The target is a polymerase beta nucleotidyltransferase domain-containing protein from Bacillota, and the sequence shown may be just one domain of it.

Target sequence: MNTLTKSNKMIVKQIRERMELFESFEQVYLFGSVLNFSTTYNDIDILIIYKEYSSEIGEQFKIIAEELGKVCGSFIDLTALSVEEEKDVVFLKKLKSHYLQMK

The binder is a nanobody, numbered sequentially along its chain rather than by an antibody scheme.

Starting design: EVQLQESGGGLVQAGGSLRLSCAASGSISGLKGLGWYRQAPGKQREVVAVIILGDSTNYVDSVKGRFTISRDNAKNTVYLQMNSLKPEDTAVYYCNVSKYLSLSQGEWGKGTLVTVSS

Folding the sequences together gives this model.
């Protein structure tokens, strides 16, 4: 892909077209600067939630970061938390609704 | 909480080798993510190598076969052995360690500069 700059609507579309990558995860959230209407951003912030850790979760984590990075042309800043870790950290609450739930 | 100090950067001729060290102020044995990243001037930070969940390693294609990430839990240190260095490897190299499965939500070092001359 020969891409210099993409709108945030295109990034969201590209991720929605690849949601099979997240099959092993319960929830997927996009957050950060990509949600602002700007033609420039440095990374794409994604939070994913899983139930129980397994080797499949670890492998899918690596695949998601690599594949979406290639498709979107940007660094994928990926964070995966278990349901229990999310309850402890309260990551979503700290975002104050500035996120887009993708799954 | 955990503080990180990278070392081992410097100027090296193409084809040469360097070993980067990332010394942590606390235990790394229970951490889910350990990694090396790099950023060249004017470019985005990119992953170089990661150890996930103890010993599962992954490398960006451009460094496969040339770079090796490793760790020494007794010394709380993560290493990056860089062989067959190329000018395009020139960058500031950063260490990140995380108790979560995350590429950037953990603790970052201050970086160490690697310059590869042709």
């Amino acid at each position: 892909m020969n891409t210099l700059t993409k709108s945030n609507k295109m990034i969201v579309k590209q991720i929605r077209e690849r949601m099979e990558l997240f099959e092993s995860f319960e929830q997927v959230y996009l957050f950060g600067s990509v949600l602002n209407f700007s033609t420039t951003y440095n990374d794409i912030d994604i939070l994913i939630i899983y139930k129980e850790y397994s080797s499949e979760i670890g492998e899918q984590f690596k695949i998601i970061a690599e594949e979406l990075g290639k498709v979107c042309g940007s660094f994928i800043d990926l964070t995966a938390l278990s349901v229990e870790e999310e309850k402890d950290v309260v990551f979503l609450k700290k975002l104050k609704s500035h996120y887009l739930q993708m799954k | 909480e955990v503080q990180l100090q990278e070392s081992g950067g410097g100027l090296v001729q193409a084809g040469g080798s360097l070993r980067l060290s990332c010394a942590a102020s606390g235990s790394i044995s229970g951490l889910k993510g350990l990694g090396w990243y790099r950023q060249a001037p004017g470019k985005q930070r990119e992953v170089v190598a990661v150890i996930i969940l103890g010993d599962s390693t992954n490398y960006v294609d451009s460094v496969k076969g040339r770079f090796t990430i490793s760790r020494d839990n007794a010394k709380n240190t993560v290493y990056l052995q860089m062989n067959s260095l190329k000018p395009e490897d020139t960058a500031v190299y950063y260490c990140n360690v995380s108790k979560y499965l995350s590429l950037s939500q953990g603790e970052w070092g201050k970086g160490t500069l690697v310059t590869v001359s042709s």

The site on the target centres on a strand running from Ile76 to Leu81, with Phe75 just before it. One helical stretch contributes Gly58, Phe61, Lys62 and Ala65, with Tyr53 in a nearby loop, while Glu85, Val89 and Phe91 form another helical patch.

In the starting design, binder residues 100 to 105 of CDR3 lie along the strand, forming backbone hydrogen bonds to target Leu78 and Ala80. CDR2 meets the target around Phe61 and Lys62, and Lys32 in CDR1 forms a salt bridge with target Glu85. Every structure, gain, loss and tie described here is computed rather than measured.

## Step 1: position 53

Glutamate in place of the binder's Leu53 is predicted to be neutral. This CDR2 leucine rests against target Tyr53 and Gly58, whereas glutamate keeps only the tyrosine contact. Elsewhere, binder Leu101 picks up target Tyr53 and binder Tyr100 loses target Glu85. The position may be exposed enough to accommodate a charge, but the starting design stays the best so far.

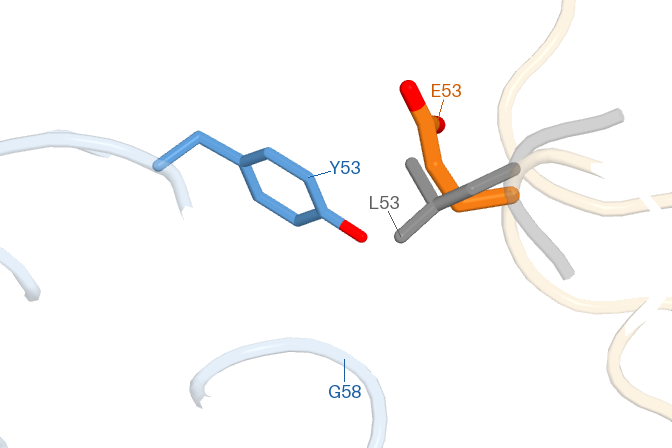
Glutamate in place of binder Leu53 near target Tyr53 and Gly58, with the old side chain gray, the new one orange and target residues blue. These views use one predicted model apiece and draw its polar contacts as dashes; a bond that most other predictions lack is treated as absent in the text.

## Step 2: position 101

Arginine in place of Leu101 is predicted to be strongly deleterious. The leucine lies against target Phe61 and Ala80, and its backbone hydrogen-bonds to Ala80. With arginine, the nanobody cannot be placed reliably on the target. A long, charged side chain probably suits this nonpolar spot poorly.

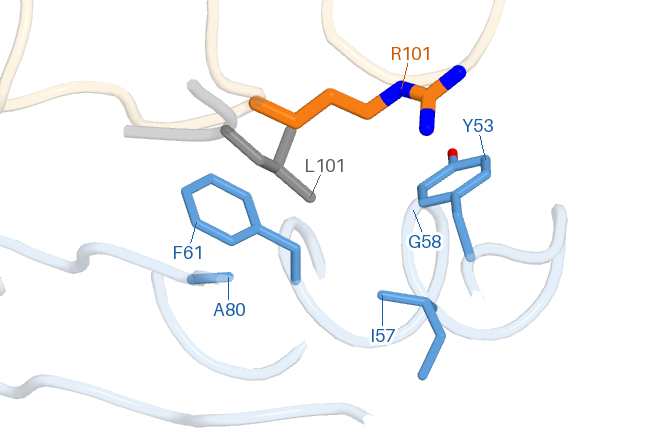
Arginine in place of binder Leu101, laid onto the earlier pose near target Phe61 and Ala80.

## Step 3: positions 102 and 103

A design with phenylalanine in place of both Ser102 and Leu103 scores far below the best design so far. The serine hydrogen-bonds to target Thr79, while the leucine touches target Phe61 and Phe75 and pairs its backbone with Leu78. The variant has no dependable binding position. Losing the serine hydroxyl or crowding the strand could be responsible, but the two substitutions cannot be judged separately here.

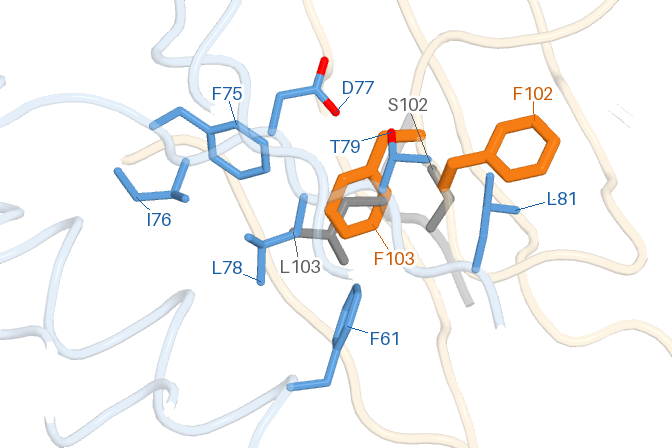
Phenylalanines in place of binder Ser102 and Leu103, near target Phe61, Phe75, Leu78 and Thr79.

## Step 4: position 103

With tyrosine in place of Leu103, the nanobody is expected to be a much stronger binder. Tyrosine retains the contacts with target Phe61 and Phe75 and also reaches Asp77, although the backbone hydrogen bond to Leu78 disappears. Binder Leu53 meanwhile trades target Tyr53 for Lys62. An aromatic ring plausibly fills the space by the target's phenylalanines better than leucine does. Tyr103 is carried forward.

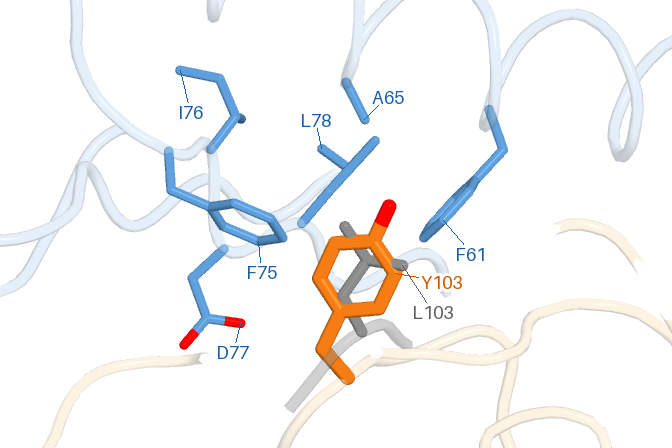
Tyrosine in place of binder Leu103, with target Phe61, Phe75, Asp77 and Leu78.

## Step 5: positions 100 and 101

Putting phenylalanine in place of both Tyr100 and Leu101 is predicted to be very harmful. Phe100 touches target Leu81, Glu85 and Val89, just as the tyrosine does. Phe101 preserves the leucine's contacts and backbone hydrogen bond and adds target Tyr53, while binder Tyr103 gains target Ala65. The contacts do not explain the loss, a reminder that touching more of the target need not improve a design.

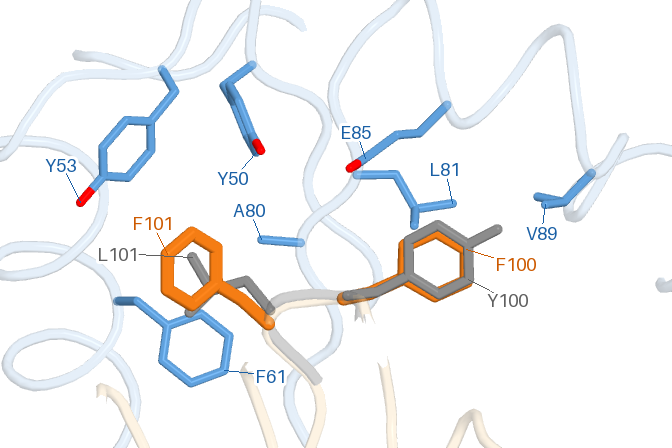
Phenylalanines in place of binder Tyr100 and Leu101, near target Tyr53, Phe61, Ala80, Leu81, Glu85 and Val89.

## Step 6: positions 101 and 104

Threonine in place of Leu101, together with histidine in place of Ser104, scores far below the best design so far. The nanobody binds in a different orientation. Thr101 keeps the backbone hydrogen bond to target Ala80, but its side chain now meets Thr79 instead of Phe61. His104 lies against target Tyr53, and the serine's hydrogen bond to Asp77 is gone. Either substitution could have unsettled the original arrangement.

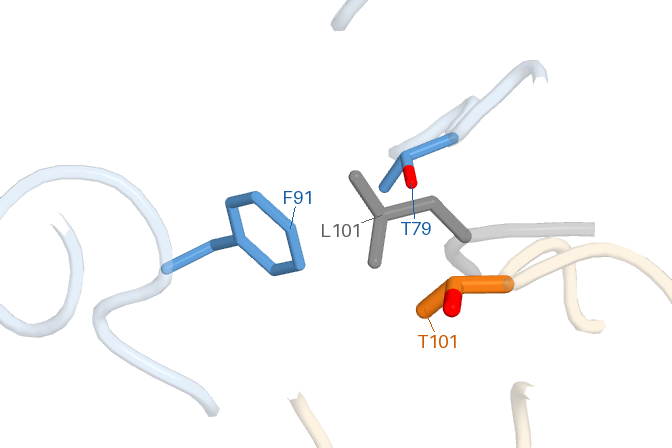
Threonine in place of binder Leu101, with the old binder laid onto the new pose near target Thr79 and Phe91.

## Step 7: position 101

Asparagine in place of Leu101 is expected to make a far weaker binder. The leucine's fit against target Phe61 and Ala80 gives way to a complex too uncertain to interpret. Asparagine is close to leucine in size but polar, which suggests that nonpolar character matters at this position.

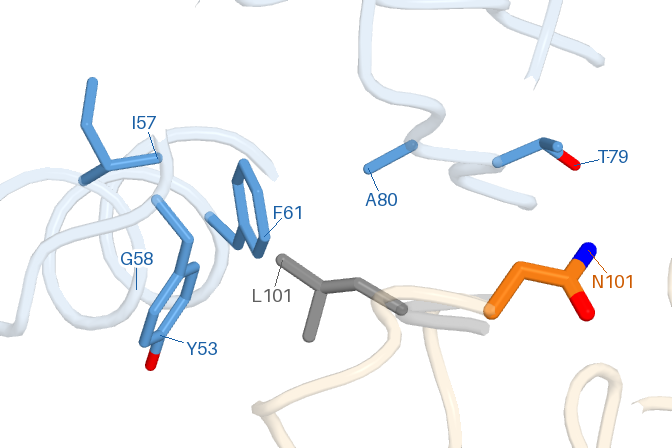
Asparagine in place of binder Leu101, near target Gly58, Phe61 and Ala80.

## Step 8: position 103

Glutamate in place of Tyr103 is predicted to be highly deleterious. Of the tyrosine's target partners, Phe61, Phe75 and Asp77, only Phe75 remains. The nanobody shifts, so that its Ile52 leaves target Phe61 and its Leu53 exchanges Gly58 and Lys62 for Tyr53. A salt bridge from binder Lys32 to target Glu85 does not make up the difference. A negative charge is probably unwelcome beside aromatic rings and an aspartate.

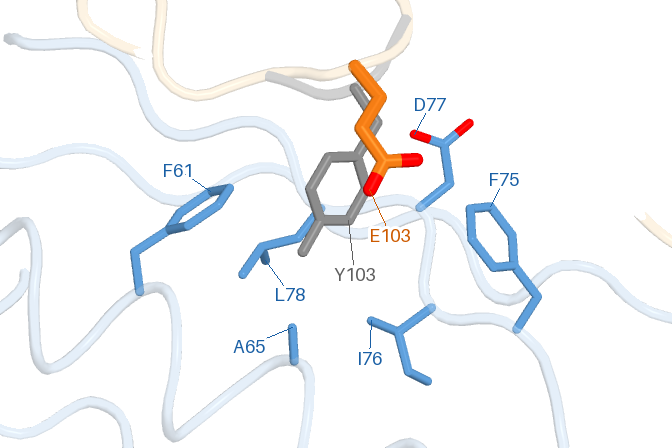
Glutamate in place of binder Tyr103, with target Phe61, Phe75 and Asp77.

## Step 9: position 102

A variant with leucine in place of Ser102 scores far below the best design so far. Serine sits against target Thr79 and hydrogen-bonds to it, whereas the leucine variant finds no trustworthy placement. Leucine is bulkier and has no hydroxyl, and either difference could matter so close to the strand.

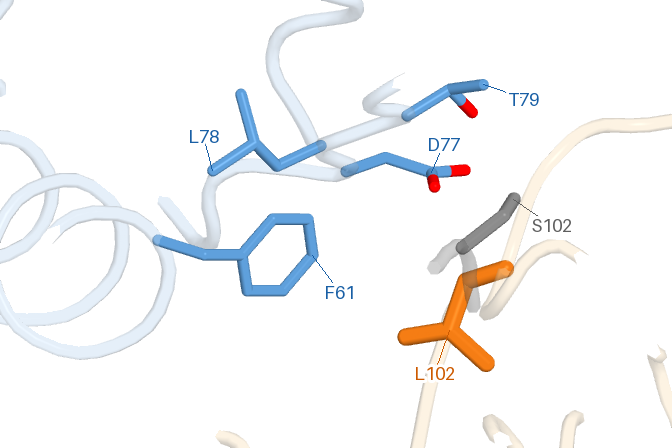
Leucine in place of binder Ser102, laid onto the earlier pose near target Asp77, Leu78 and Thr79.

## Step 10: position 102

Histidine in place of Ser102 is predicted to do substantial harm. It only grazes target Phe61, Asp77, Leu78 and Thr79, without replacing the serine's hydrogen bond. Binder Gln105 also loses its contact with target Thr79. Since histidine can form hydrogen bonds, polarity alone seems insufficient, and the serine's small size and geometry probably count too.

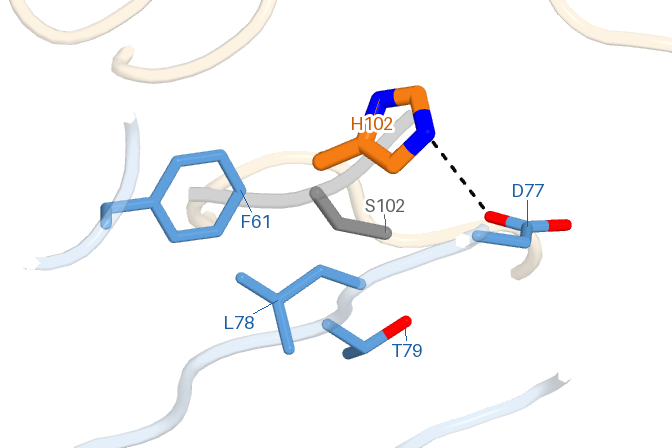
Histidine in place of binder Ser102, with target Phe61, Asp77, Leu78 and Thr79.

## Step 11: positions 56 and 102

With valine in place of Ser56 and proline in place of Ser102, a much weaker binder is expected. The serines touch target Lys62 and Thr79 respectively, and without them no credible complex emerges. Proline removes the hydroxyl and constrains the backbone in the middle of the stretch that pairs with the target. That makes it a plausible cause, though the valine's share is unknown.

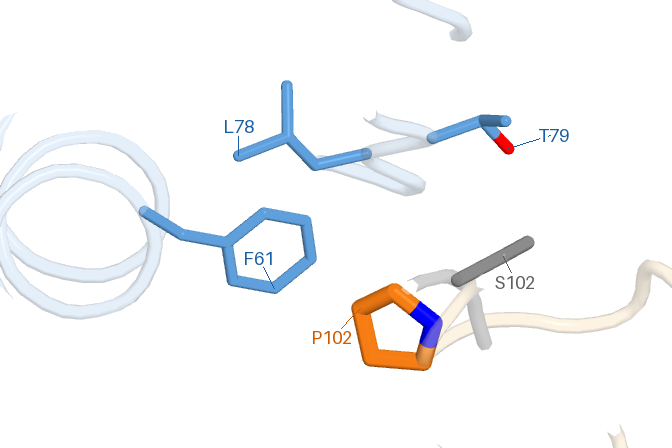
Proline in place of binder Ser102, laid onto the earlier pose near target Phe61, Leu78 and Thr79.

## Step 12: positions 103 and 105

Phenylalanine in place of both Tyr103 and Gln105 is predicted to be beneficial. Phe103 keeps target Phe61, Phe75 and Asp77, adds Ala65 and Leu78, and restores the backbone hydrogen bond to Leu78. Phe105 keeps the glutamine's contacts with target Thr79 and Phe91 and extends to Leu81 and Val89. Binder Ser56 also gains a hydrogen bond to target Lys62.

Both rings meet largely nonpolar surfaces, which may explain the gain, although neither can be credited alone. Both are carried forward. Phenylalanine is thus tolerated at 103, pointing suspicion in step 3 toward position 102.

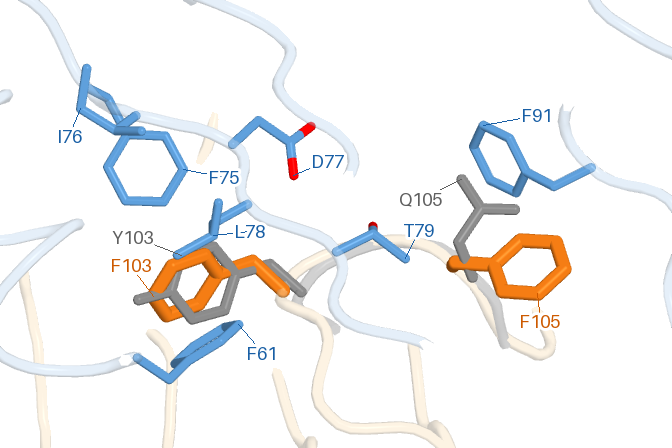
Phenylalanines in place of binder Tyr103 and Gln105, with target Phe61, Phe75, Leu78, Thr79 and Phe91.

## Step 13: positions 52 and 101

Tryptophan in place of Ile52, combined with tyrosine in place of Leu101, is predicted to be severely deleterious. Both original side chains lean on target Phe61, and the leucine also meets Ala80. The variant's position on the target is unresolved. Two larger rings may overcrowd the space around Phe61, but their separate effects are unknown.

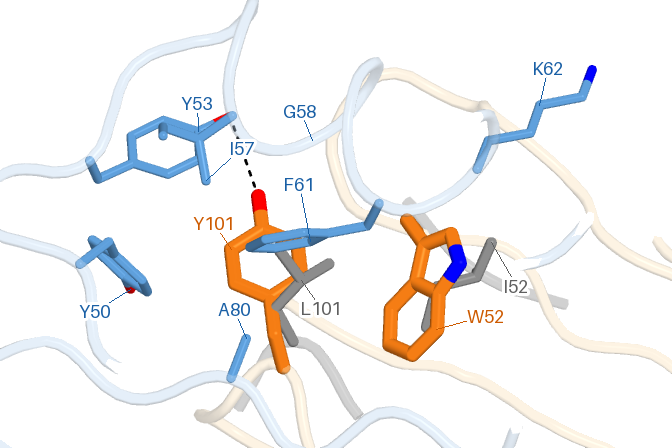
Tryptophan in place of binder Ile52 and tyrosine in place of Leu101, near target Phe61, Lys62 and Ala80.

## Step 14: position 100

Phenylalanine in place of Tyr100, this time alone, scores below the best design so far. The nanobody adopts another binding arrangement, in which residue 100 leaves target Leu81, Glu85 and Val89 for Phe61 and Leu78 and forms a backbone hydrogen bond to Ala80. The tyrosine hydroxyl may help favor the original arrangement. It is not strictly required for it, however, since Phe100 keeps the original contacts in step 5.

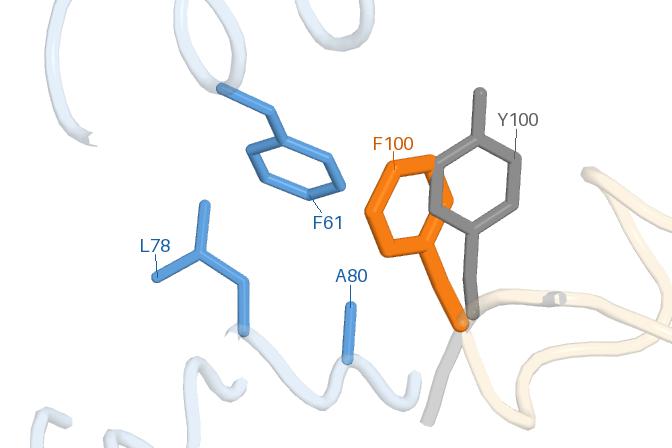
Phenylalanine in place of binder Tyr100, with the old binder laid onto the new pose near target Phe61, Leu78 and Ala80.

## Step 15: position 31

Tyrosine in place of Leu31 is predicted to be helpful. Neither side chain at this CDR1 position makes lasting contact with the target, so the interface offers no direct explanation. An effect on the nanobody's own loops is possible but unproven. Tyr31 joins the best design so far.

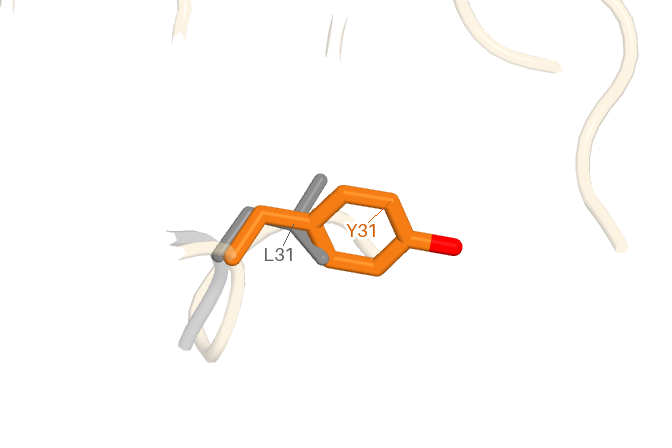
Tyrosine in place of binder Leu31, with no target residue close enough to be drawn.

## Step 16: positions 53 and 100

Isoleucine in place of Leu53, with glycine in place of Tyr100, is expected to yield a far weaker binder. The nanobody docks differently, with residue 53 moving from target Gly58 and Lys62 to Phe91. Gly100 forms a backbone hydrogen bond to target Ala80 but has no side chain to cover Leu81, Glu85 and Val89. The rearrangement echoes step 14 and may reflect the missing tyrosine, although the isoleucine could contribute.

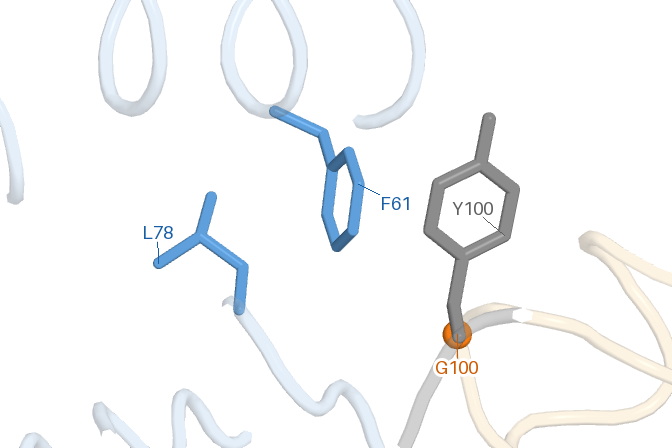
Glycine in place of binder Tyr100, with the old binder laid onto the new pose near target Phe61 and Leu78.

## Step 17: position 53

Threonine in place of Leu53 is predicted to be harmful. Where leucine rests on target Gly58 and Lys62, threonine merely brushes those residues and Tyr53. Binder Asp55 loses its salt bridge to target Lys62, while binder Lys32 gains contact with target Tyr53. Because the longer glutamate is neutral in step 1, albeit in an earlier design, reach may matter more here than hydrophobicity.

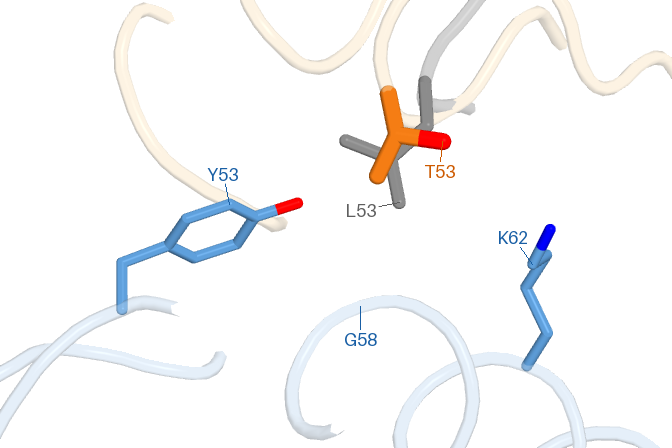
Threonine in place of binder Leu53, with target Tyr53, Gly58 and Lys62.

## Step 18: positions 102 and 103

The design with threonine in place of Ser102 and tryptophan in place of Phe103 scores far below the best design so far. Threonine keeps the hydrogen bond to target Thr79 and adds one to the backbone of Leu78. Tryptophan still touches target Phe61, Phe75 and Asp77, but loses Ala65 and Leu78, including the backbone pairing.

Binder Phe105 also lets go of target Thr79 and Leu81, while binder Val50 gains target Phe75. The extra bulk may prevent CDR3 from lying snugly along the strand, though neither substitution is tested alone.

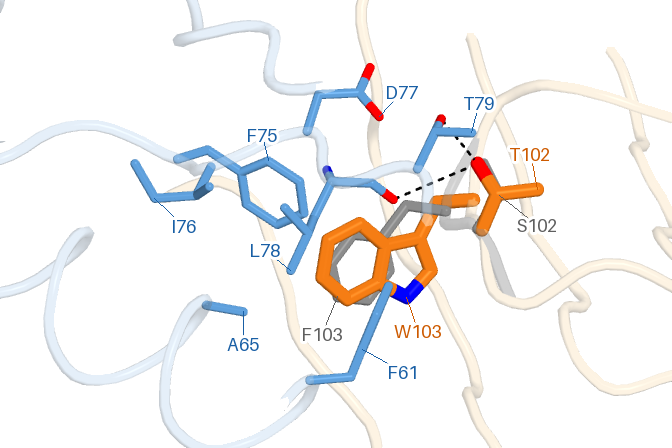
Threonine in place of binder Ser102 and tryptophan in place of Phe103, with target Phe61, Ala65, Phe75, Leu78 and Thr79.

## Step 19: position 52

With histidine in place of Ile52, a much weaker binder is expected. Isoleucine touches target Phe61 and Lys62, whereas histidine keeps only Phe61. Binder Leu53 slips from target Gly58 to Tyr53, and binder Asp55 loses its salt bridge to Lys62, though binder Lys32 forms one with Glu85. A flat, polar ring probably seats CDR2 against the helix less well than a branched aliphatic side chain.

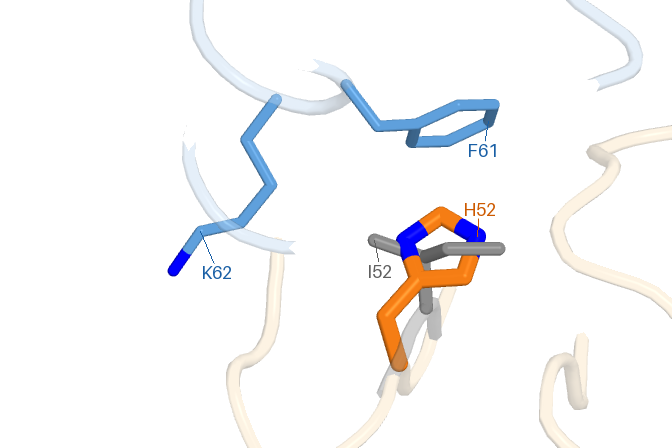
Histidine in place of binder Ile52, with target Phe61 and Lys62.

## What the target wants

The best design overall is the one from step 15, with tyrosine in place of Leu31 and phenylalanine in place of both Leu103 and Gln105. It scores far above the starting design, and its interface is predicted with confidence.

Final design: EVQLQESGGGLVQAGGSLRLSCAASGSISGYKGLGWYRQAPGKQREVVAVIILGDSTNYVDSVKGRFTISRDNAKNTVYLQMNSLKPEDTAVYYCNVSKYLSFSFGEWGKGTLVTVSS

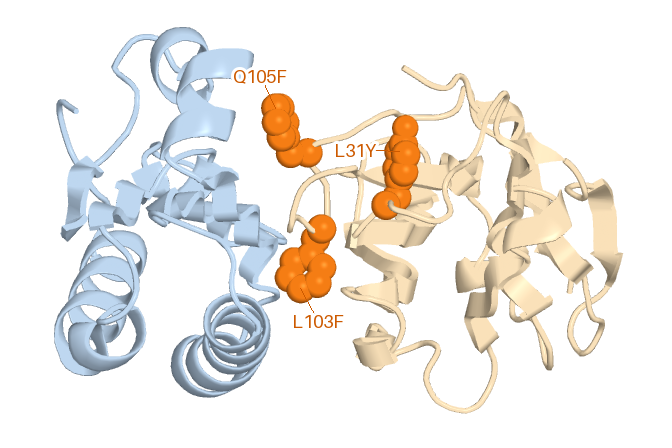
The final complex, with the target pale blue, the binder pale orange and the side chains that differ from the start as orange spheres.

The predictions favor a CDR3 that lies along the target strand, with backbone hydrogen bonds from binder positions 101 and 103 to target Ala80 and Leu78. At 103 they favor phenylalanine or tyrosine against target Phe61 and Phe75. Phenylalanine at 105, tested only alongside Phe103, joins binder Tyr100 on the patch around target Leu81 and Val89. Leucine remains the preferred residue at 101, and small serines at 102 and 104 supply hydrogen bonds to target Thr79 and Asp77, although 104 is changed only in a pair.

In CDR2, the predictions favor aliphatic Ile52 against target Phe61 and Lys62, a side chain with enough reach at 53, and an arrangement that preserves the salt bridge from binder Asp55 to target Lys62. They also favor tyrosine at 31, for reasons the contacts leave open.

They disfavor charged or polar residues at 101, bulky ones at 102, glutamate at 103, histidine at 52, threonine at 53 and removal of the Tyr100 hydroxyl. Aromatic rings at 101 and tryptophan at 52 or 103 also fare badly, but only in paired substitutions, so those warnings are less certain.